# Antibody swaps against an Azambacteria metallo-beta-lactamase domain protein

The target is a metallo-beta-lactamase domain-containing protein from Candidatus Azambacteria: MFWLEPGEEYPLEFHEGEFEYALGDINLRTFPVKHVPWFESVGCRINVGGKIIVYPGDIGSSHDFDDLVSRVQGADLLLIEADADKPSPNHFTFEQAAELAQRANVKQVVIVHIKPIPQWQERAREFIKDKPNFRLAEDKMVIEL

The starting antibody Fv is: VH: DVQLQESGPGLVKPSQSLSLTCSVTGYSKEPFPTWNWIRQFPGNKLEWMGYIYLEDTIYYNPSLKNRVSITRDTSKNQFFLKLNSVTAEDTARYYCTRGNGIFEYWGQGTLVTVSA VL: DIVMTQSQKFMSTSVGDRVSITCKASQNIDDDLAWYQQKPGQSPKLLIYSASTRHTGVPDRFTGSGSGTDFTLTINNMKSEDLADYFCQQWYGDPDTFGAGTKLELK

Co-folded model of the target and the binder:
């Protein structure tokens, strides 16, 4: 109910940035991301019927890359923000997202939160053109796992 | 840690090209560094000149009007600045840096004077 | 280009004071702001990034605050070793740009 019901808000208690929630056949785990506020800066790893979905949240070069690989490892779906031309403390490039997905053996990648600028969207399409496991997020997008 | 050291001629004549080398030593776990050139003019104004990233991903400050090129030789752990058609207004202290949108490691800087 | 304005070129201060240096961006840059310290004859040294995060080894008397367009570097309990030039820098947009600097001087 917490994550899946639109329009509902549930109080969450966080300790050290890692929590587990179970709701039916859904298991949600959170994990801390470096250089971020407690509540607003956690990644999450969701198990739904044996399929693993990971959303790391706001990430950039200030995060330990090896730690991030371990948190994303084996995901069936990675939802990742990649909107920088160059590495920065708080933004990933497309190349960083691709390296993370490769090292973590991710099956499918959806690049989310793409700037609504035609030039940037064209760069994103060109980057994923030869990468069949990558997609750009779209409104009302449906992904089968 | 990473250490950077600039080298090259300290005096360049107008209309010629300025060429600098940055030598990089030390070790860092950073998998995606940017390699930058930044200059500081008399009066302390700082100007970012450009970077090289992933061997051949390059971005230059448009203010340099295509006069600038940055290249890298990973086998020697060096990267280079070339600035063409210099004038006295290019007199500055030139720094090489390593960063990720911020400039965490700086060389000591080398003064380049453009004078007839 | 995103213009970074440090309206005070010089600030007079005394040891022990609380000092606030301001930086204003010409557009929203979220928290994509860094502060650098430069002492005479030295290279710039990173102090603060992401507006408020201290770089490794920076004393806790240095704090950064702000977001959007208005940013402040605060030095609590100013020490003589803190007399330097201070620069802000944004990485929100290309090219990266710096403020013109603020020099701290003794009264």

The site centres on a target loop running through D85, K86, P87, P89 and N90, beside a helical patch containing F65, E95, Q96 and E99. Both antibody chains meet the loop, and the heavy chain covers the patch.

Numbering is sequential along each chain. Antibody residues are marked heavy-chain or light-chain, and the rest are the target's. All structures and outcomes are computed rather than measured, reflecting how a structure prediction model rates each variant's interface.

## Heavy-chain Y51→Q, Y53→T; light-chain S50→I, D96→T

Heavy-chain Y51 rests against K86, while heavy-chain Y53 covers P87 and hydrogen-bonds to T93. Light-chain S50 grazes P89, and light-chain D96 forms a salt bridge with K86.

The design ranks worse than the start and has no reliable pose. Removing two partners of K86 may contribute, but the swaps cannot be separated.

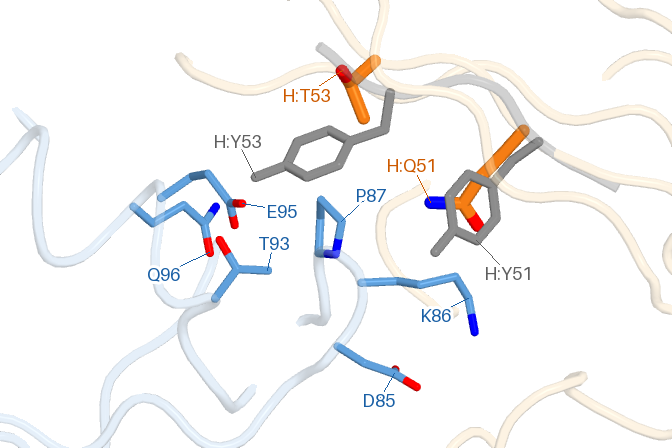
Heavy-chain Y53→T and Y51→Q near K86, P87 and T93, with old side chains gray, new ones orange and target residues blue. Dashes in these pictures mark polar contacts in a single prediction; the description keeps to bonds found in a majority of the models.

## Heavy-chain Y53→W, G101→Y; light-chain D94→E, D96→S

Heavy-chain Y53 and G101 both meet P87, the glycine through a hydrogen bond between backbones. Light-chain D94 and D96 pair with the charge of K86.

A large predicted loss follows. The pose is uncertain, though added bulk beside P87 and one fewer acid beside K86 are plausible causes.

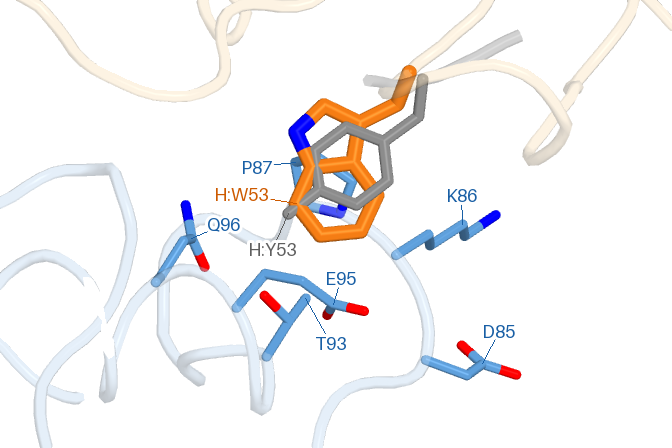
Heavy-chain Y53→W beside P87, T93 and E95.

## Heavy-chain T34→A

Heavy-chain T34, in CDR-H1, sits against P87. Alanine ranks lower, with no dependable placement. The extra methyl and hydroxyl of threonine may help seat the proline ring.

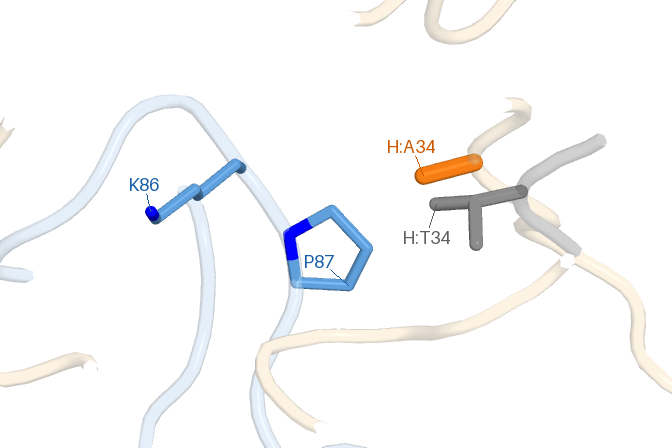
Heavy-chain T34→A near K86 and P87.

## Heavy-chain F32→G, W35→D, Y53→W; light-chain G93→D

Heavy-chain F32 lies across F65, Q96 and E99, and heavy-chain Y53 meets P87 and T93. Heavy-chain W35 and light-chain G93 have no consistent target partner.

The set is predicted to weaken binding greatly, and its contacts are unresolved. Glycine removes a packing surface, while aspartate at a normally buried tryptophan position could disturb the antibody's core.

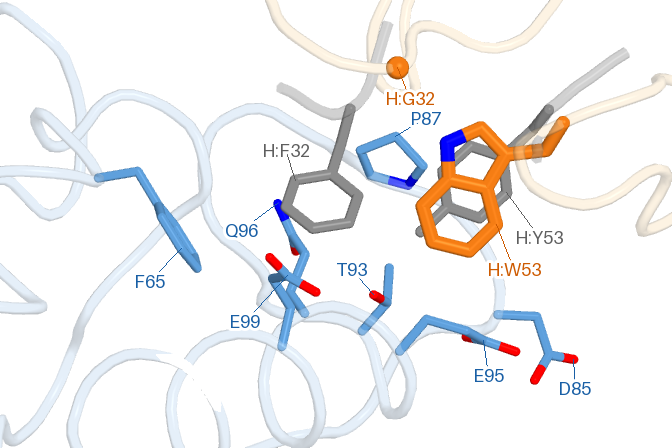
Heavy-chain Y53→W and F32→G with F65, P87, T93 and Q96.

## Heavy-chain F32→I, Y51→W, L54→E, I102→G

Heavy-chain F32 covers the helical patch, and heavy-chain Y51, L54 and I102 touch K86, E95 and P89 respectively.

This design ranks worse, so the start remains the working design. Without a trustworthy pose, repulsion from E95 and lost cover over P89 are only possible explanations.

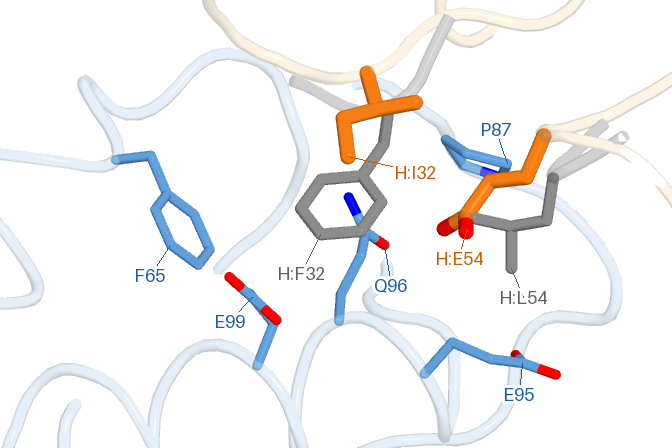
Heavy-chain F32→I and L54→E laid onto the earlier pose, near F65, E95 and Q96.

## Heavy-chain P31→I, F32→L; light-chain S52→D, D94→N

Heavy-chain P31 and F32 share F65, with the phenylalanine also reaching Q96 and E99. Light-chain S52 makes no lasting contact. Light-chain D94 pairs with K86 but lies near the like-charged D85.

The design ranks better and becomes the working design. Heavy-chain I31 spans F65, F92, Q96 and E99, its backbone bonding to Q96, while heavy-chain L32 meets E95 and Q96. Light-chain N94 hydrogen-bonds to K86, and light-chain D52 still lacks a steady partner. Broader packing and less repulsion from D85 may outweigh the hydrogen bonds that light-chain D32 and W91 lose with N90.

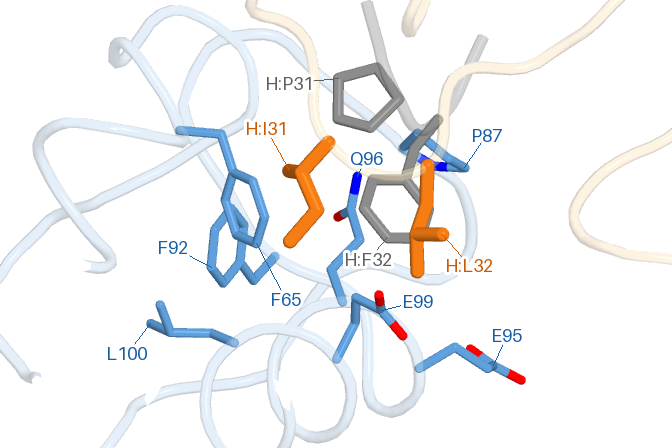
Heavy-chain F32→L and P31→I against F65, F92, E95, Q96 and E99.

## Heavy-chain E30→F, L54→K, N100→S; light-chain G93→P

Heavy-chain E30 brushes S61, heavy-chain L54 leans on E95, and heavy-chain N100 fits against S61, P87 and S88. Light-chain G93 just reaches K86.

The result ranks far lower, with no settled pose. Serine may underfill its space, or proline may distort CDR-L3.

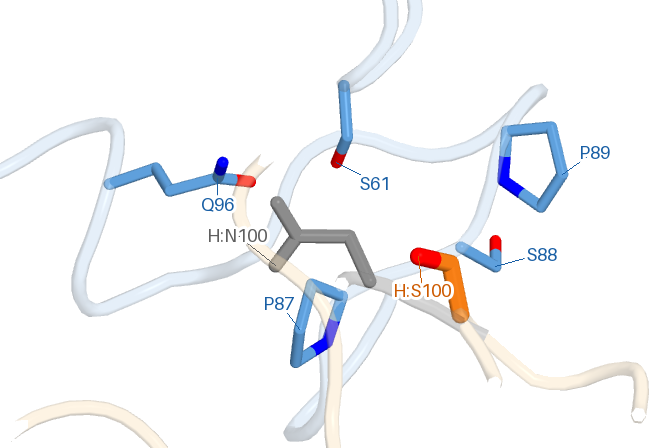
Heavy-chain N100→S beside S61, P87 and S88.

## Heavy-chain L32→F, T57→S; light-chain W91→Y, P95→T

Heavy-chain L32 touches E95 and Q96. Light-chain W91 covers P89 and bonds to K86 through its backbone. Neither heavy-chain T57 nor light-chain P95 steadily engages the target.

Together the swaps are predicted to be beneficial, and all carry forward. The restored heavy-chain F32 adds E99, and light-chain Y91 keeps P89 without the backbone bond, while heavy-chain I31 loses F92. These ring sizes may fit better, but no swap can be credited alone.

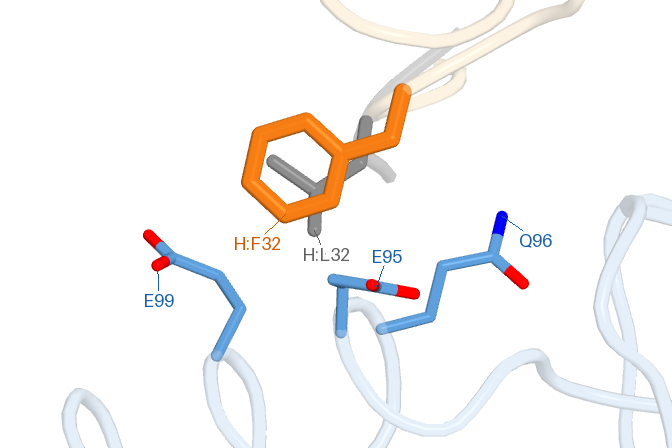
Heavy-chain L32→F against E95, Q96 and E99.

## Heavy-chain Y51→K, I102→N; light-chain Y92→W, G93→T

Heavy-chain Y51 and I102 rest on K86 and P89 respectively. Light-chain Y92 skims K115, and the backbone of light-chain G93 bonds to K86.

Binding is predicted to weaken sharply. No clear pose emerges, but lysine could repel K86, and polar asparagine seems a poor partner for the nonpolar ring of P89.

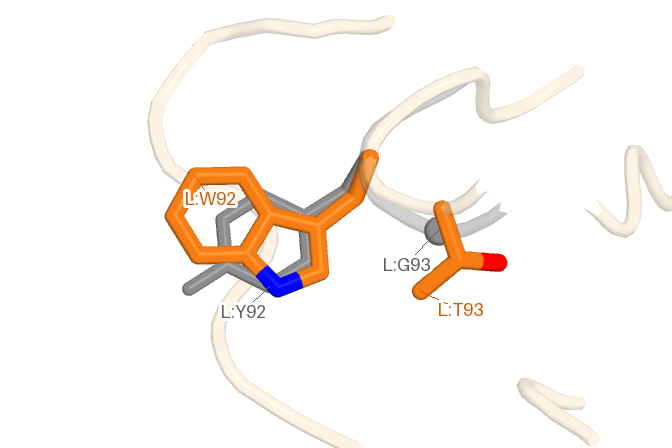
Light-chain Y92→W and G93→T laid onto the earlier pose, with no target residue close enough to draw.

## Heavy-chain N100→P

Heavy-chain N100, in CDR-H3, contacts S61 and P87. Proline is a predicted loss, although it keeps both partners. Heavy-chain I31 lets go of Q96 and E99 as the light chain gains contacts with N90, H91 and K115. A stiffer loop may tip the antibody away from the helical patch.

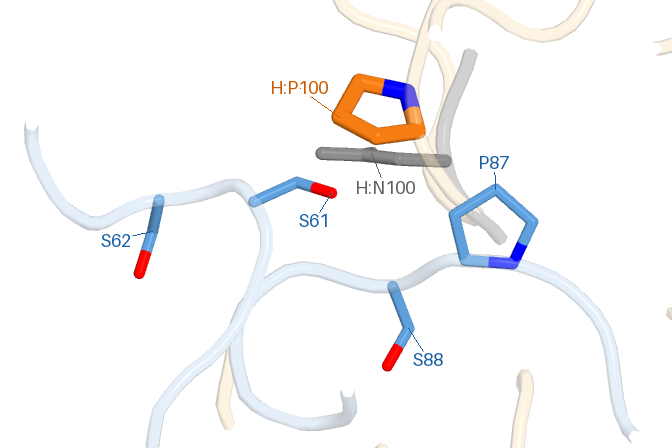
Heavy-chain N100→P near S61 and P87.

## Light-chain D96→F

Light-chain D96, in CDR-L3, supplies the remaining salt bridge to K86. Phenylalanine ranks far worse and leaves the pose in doubt. The lysine probably needs its countercharge, though the ring's bulk could also interfere.

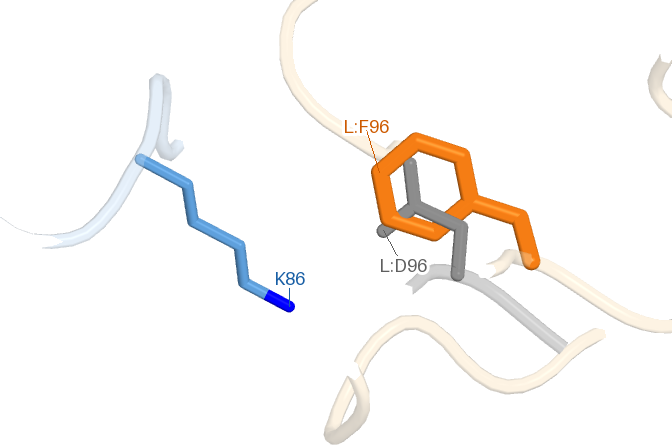
Light-chain D96→F beside K86.

## Light-chain G93→D

Light-chain G93 holds K86 through a backbone hydrogen bond. Aspartate brings a large predicted gain and enters the working design.

The backbone bond persists, with no new salt bridge. Elsewhere, heavy-chain Y53 gains packing against D85 and E95, and heavy-chain S57 reaches D85. Local contacts do not explain the gain, but aspartate may shape CDR-L3 or complement nearby positive charge. Its earlier appearance in a poorly ranked design probably reflects the accompanying swaps or the different background.

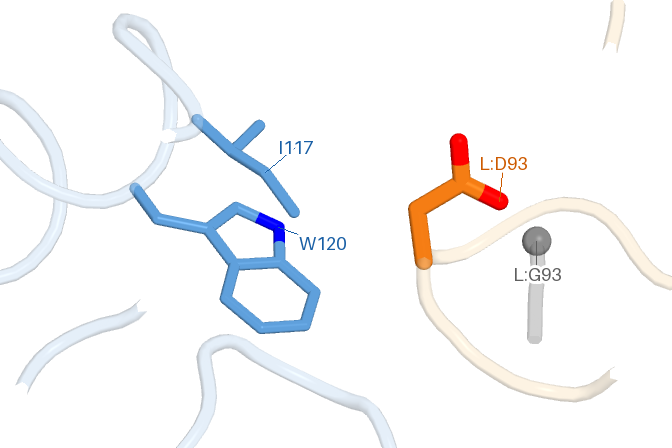
Light-chain G93→D near I117 and W120.

## Heavy-chain T34→A in the updated design

Heavy-chain T34 still abuts P87. Here alanine ranks far lower. It retains P87, but heavy-chain Y53 loses E95 and heavy-chain S57 loses D85, suggesting that threonine helps position the neighbouring CDR-H2.

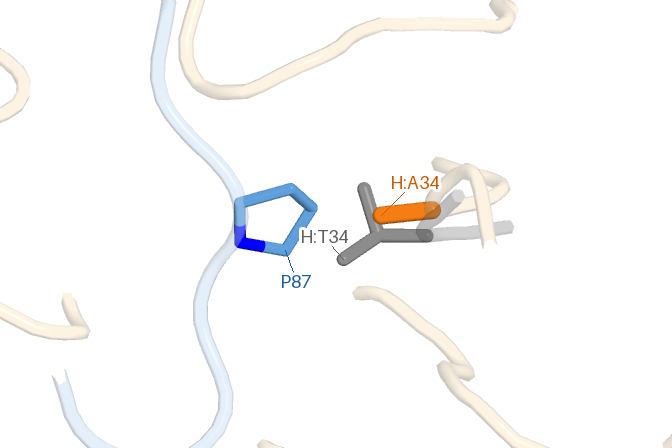
Heavy-chain T34→A against P87.

## Heavy-chain F32→R, T34→I, L54→F, G99→L

Heavy-chain F32 touches E95 and Q96, and heavy-chain L54 shares E95. Heavy-chain T34 and, faintly, G99 meet P87.

The combination is predicted to be strongly deleterious. Heavy-chain R32 forms a salt bridge with E99, and heavy-chain I34 and L99 reach K86. However, heavy-chain F54 disengages, and hydrogen bonds from the heavy chain to D85, E95 and Q96 disappear. Extra bulk against the target loop may displace these partners.

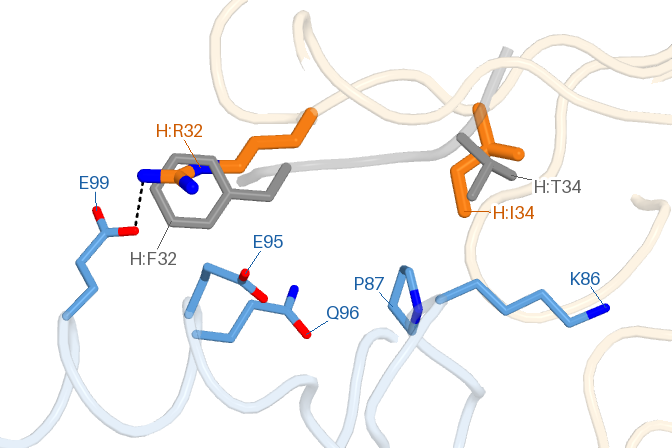
Heavy-chain F32→R and T34→I with K86, P87 and E99.

## Heavy-chain F32→Y; light-chain D30→R, Y49→N, S50→Q

Heavy-chain F32 sits on E95 and Q96. Light-chain D30 grazes K115, light-chain Y49 in the framework covers S62 and P89, and light-chain S50 hydrogen-bonds to N90.

The design ranks far worse. Heavy-chain Y32 adds a hydrogen bond to E99, but light-chain N49 scarcely reaches P89, light-chain Q50 touches N90 without bonding, and light-chain R30 only brushes H91. A looser fit around the loop, including lost heavy-chain contacts with D85, is a likely cause.

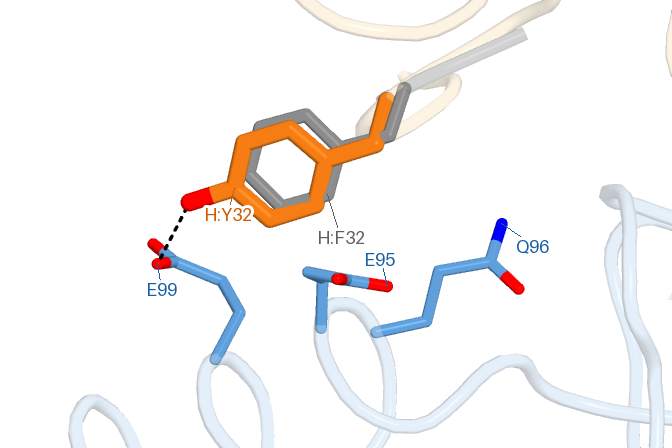
Heavy-chain F32→Y beside E95, Q96 and E99.

## Heavy-chain I31→L, E55→P; light-chain Y92→F, N94→R

Heavy-chain I31 engages F65, Q96 and E99, while heavy-chain E55 has no regular partner. Light-chain Y92 lies against K115 and I117, and light-chain N94 bonds to W120 and the A84 backbone.

The predicted loss is large, and the pose shifts. Heavy-chain L31 moves toward S61 and H63, light-chain F92 loses contact, and light-chain R94 turns to D85. The new contacts apparently cannot replace those around K115 and W120.

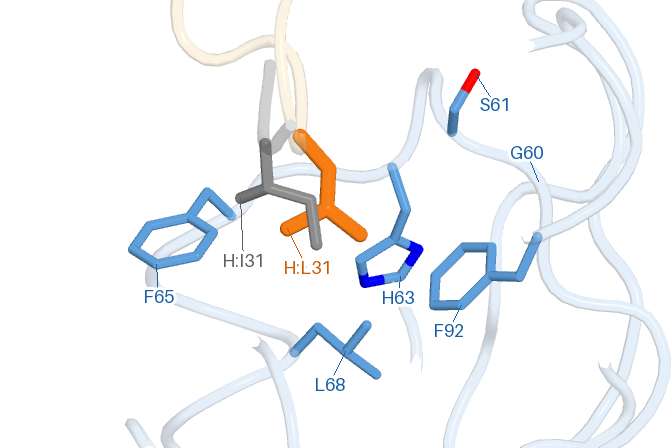
Heavy-chain I31→L near S61, H63, F65 and F92, with the old binder laid onto the new pose.

## Light-chain R54→T

Light-chain R54, in CDR-L2, has no stable target contact. The swap is predicted to be neutral and is not kept. Threonine finds no partner either, which probably explains the result.

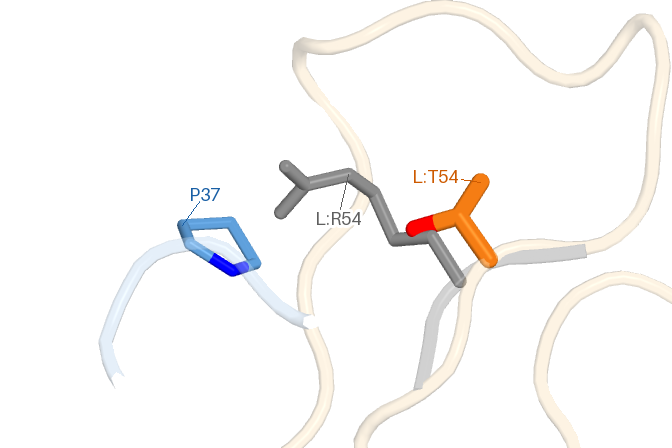
Light-chain R54→T with P37.

## The final design and what the target favors

The best design is the one produced by light-chain G93→D alone, and it ranks far better than the start: VH: DVQLQESGPGLVKPSQSLSLTCSVTGYSKEIFPTWNWIRQFPGNKLEWMGYIYLEDSIYYNPSLKNRVSITRDTSKNQFFLKLNSVTAEDTARYYCTRGNGIFEYWGQGTLVTVSA VL: DIVMTQSQKFMSTSVGDRVSITCKASQNIDDDLAWYQQKPGQSPKLLIYSADTRHTGVPDRFTGSGSGTDFTLTINNMKSEDLADYFCQQYYDNTDTFGAGTKLELK

It carries heavy-chain P31→I and T57→S, with light-chain S52→D, W91→Y, G93→D, D94→N and P95→T. Its interface is predicted with confidence.

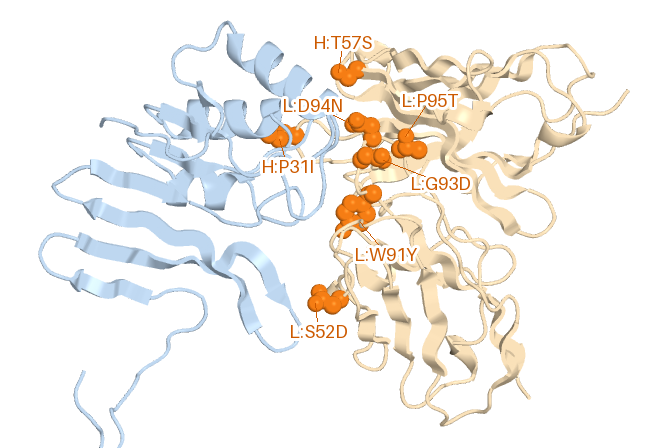
The final complex, with the target pale blue, the binder pale orange and side chains that differ from the start as orange spheres.

The predictions favor a close fit around K86 and P87. Single swaps give the firmest support: aspartate at light-chain 96 to pair with K86, aspartate at light-chain 93, threonine over alanine at heavy-chain 34, and asparagine over proline at heavy-chain 100.

Grouped swaps and modelled contacts suggest the rest. The helical patch suits hydrophobic heavy-chain I31 and F32. Heavy-chain Y51, Y53 and Y59 offer rings and hydrogen bonds around D85, while heavy-chain G101 bonds to the P87 backbone. P89 takes nonpolar cover from heavy-chain I102 and light-chain Y49 and Y91. At the edge, acidic light-chain D31 and D32 pair with K34 and K115, aromatic light-chain Y92 covers I117, and neutral, polar light-chain N94 meets W120.

The predictions argue against removing the acid beside K86, crowding the central loop or trimming the side chains over P89. A new bond to E99 does not rescue designs that give up established contacts with D85 and E95.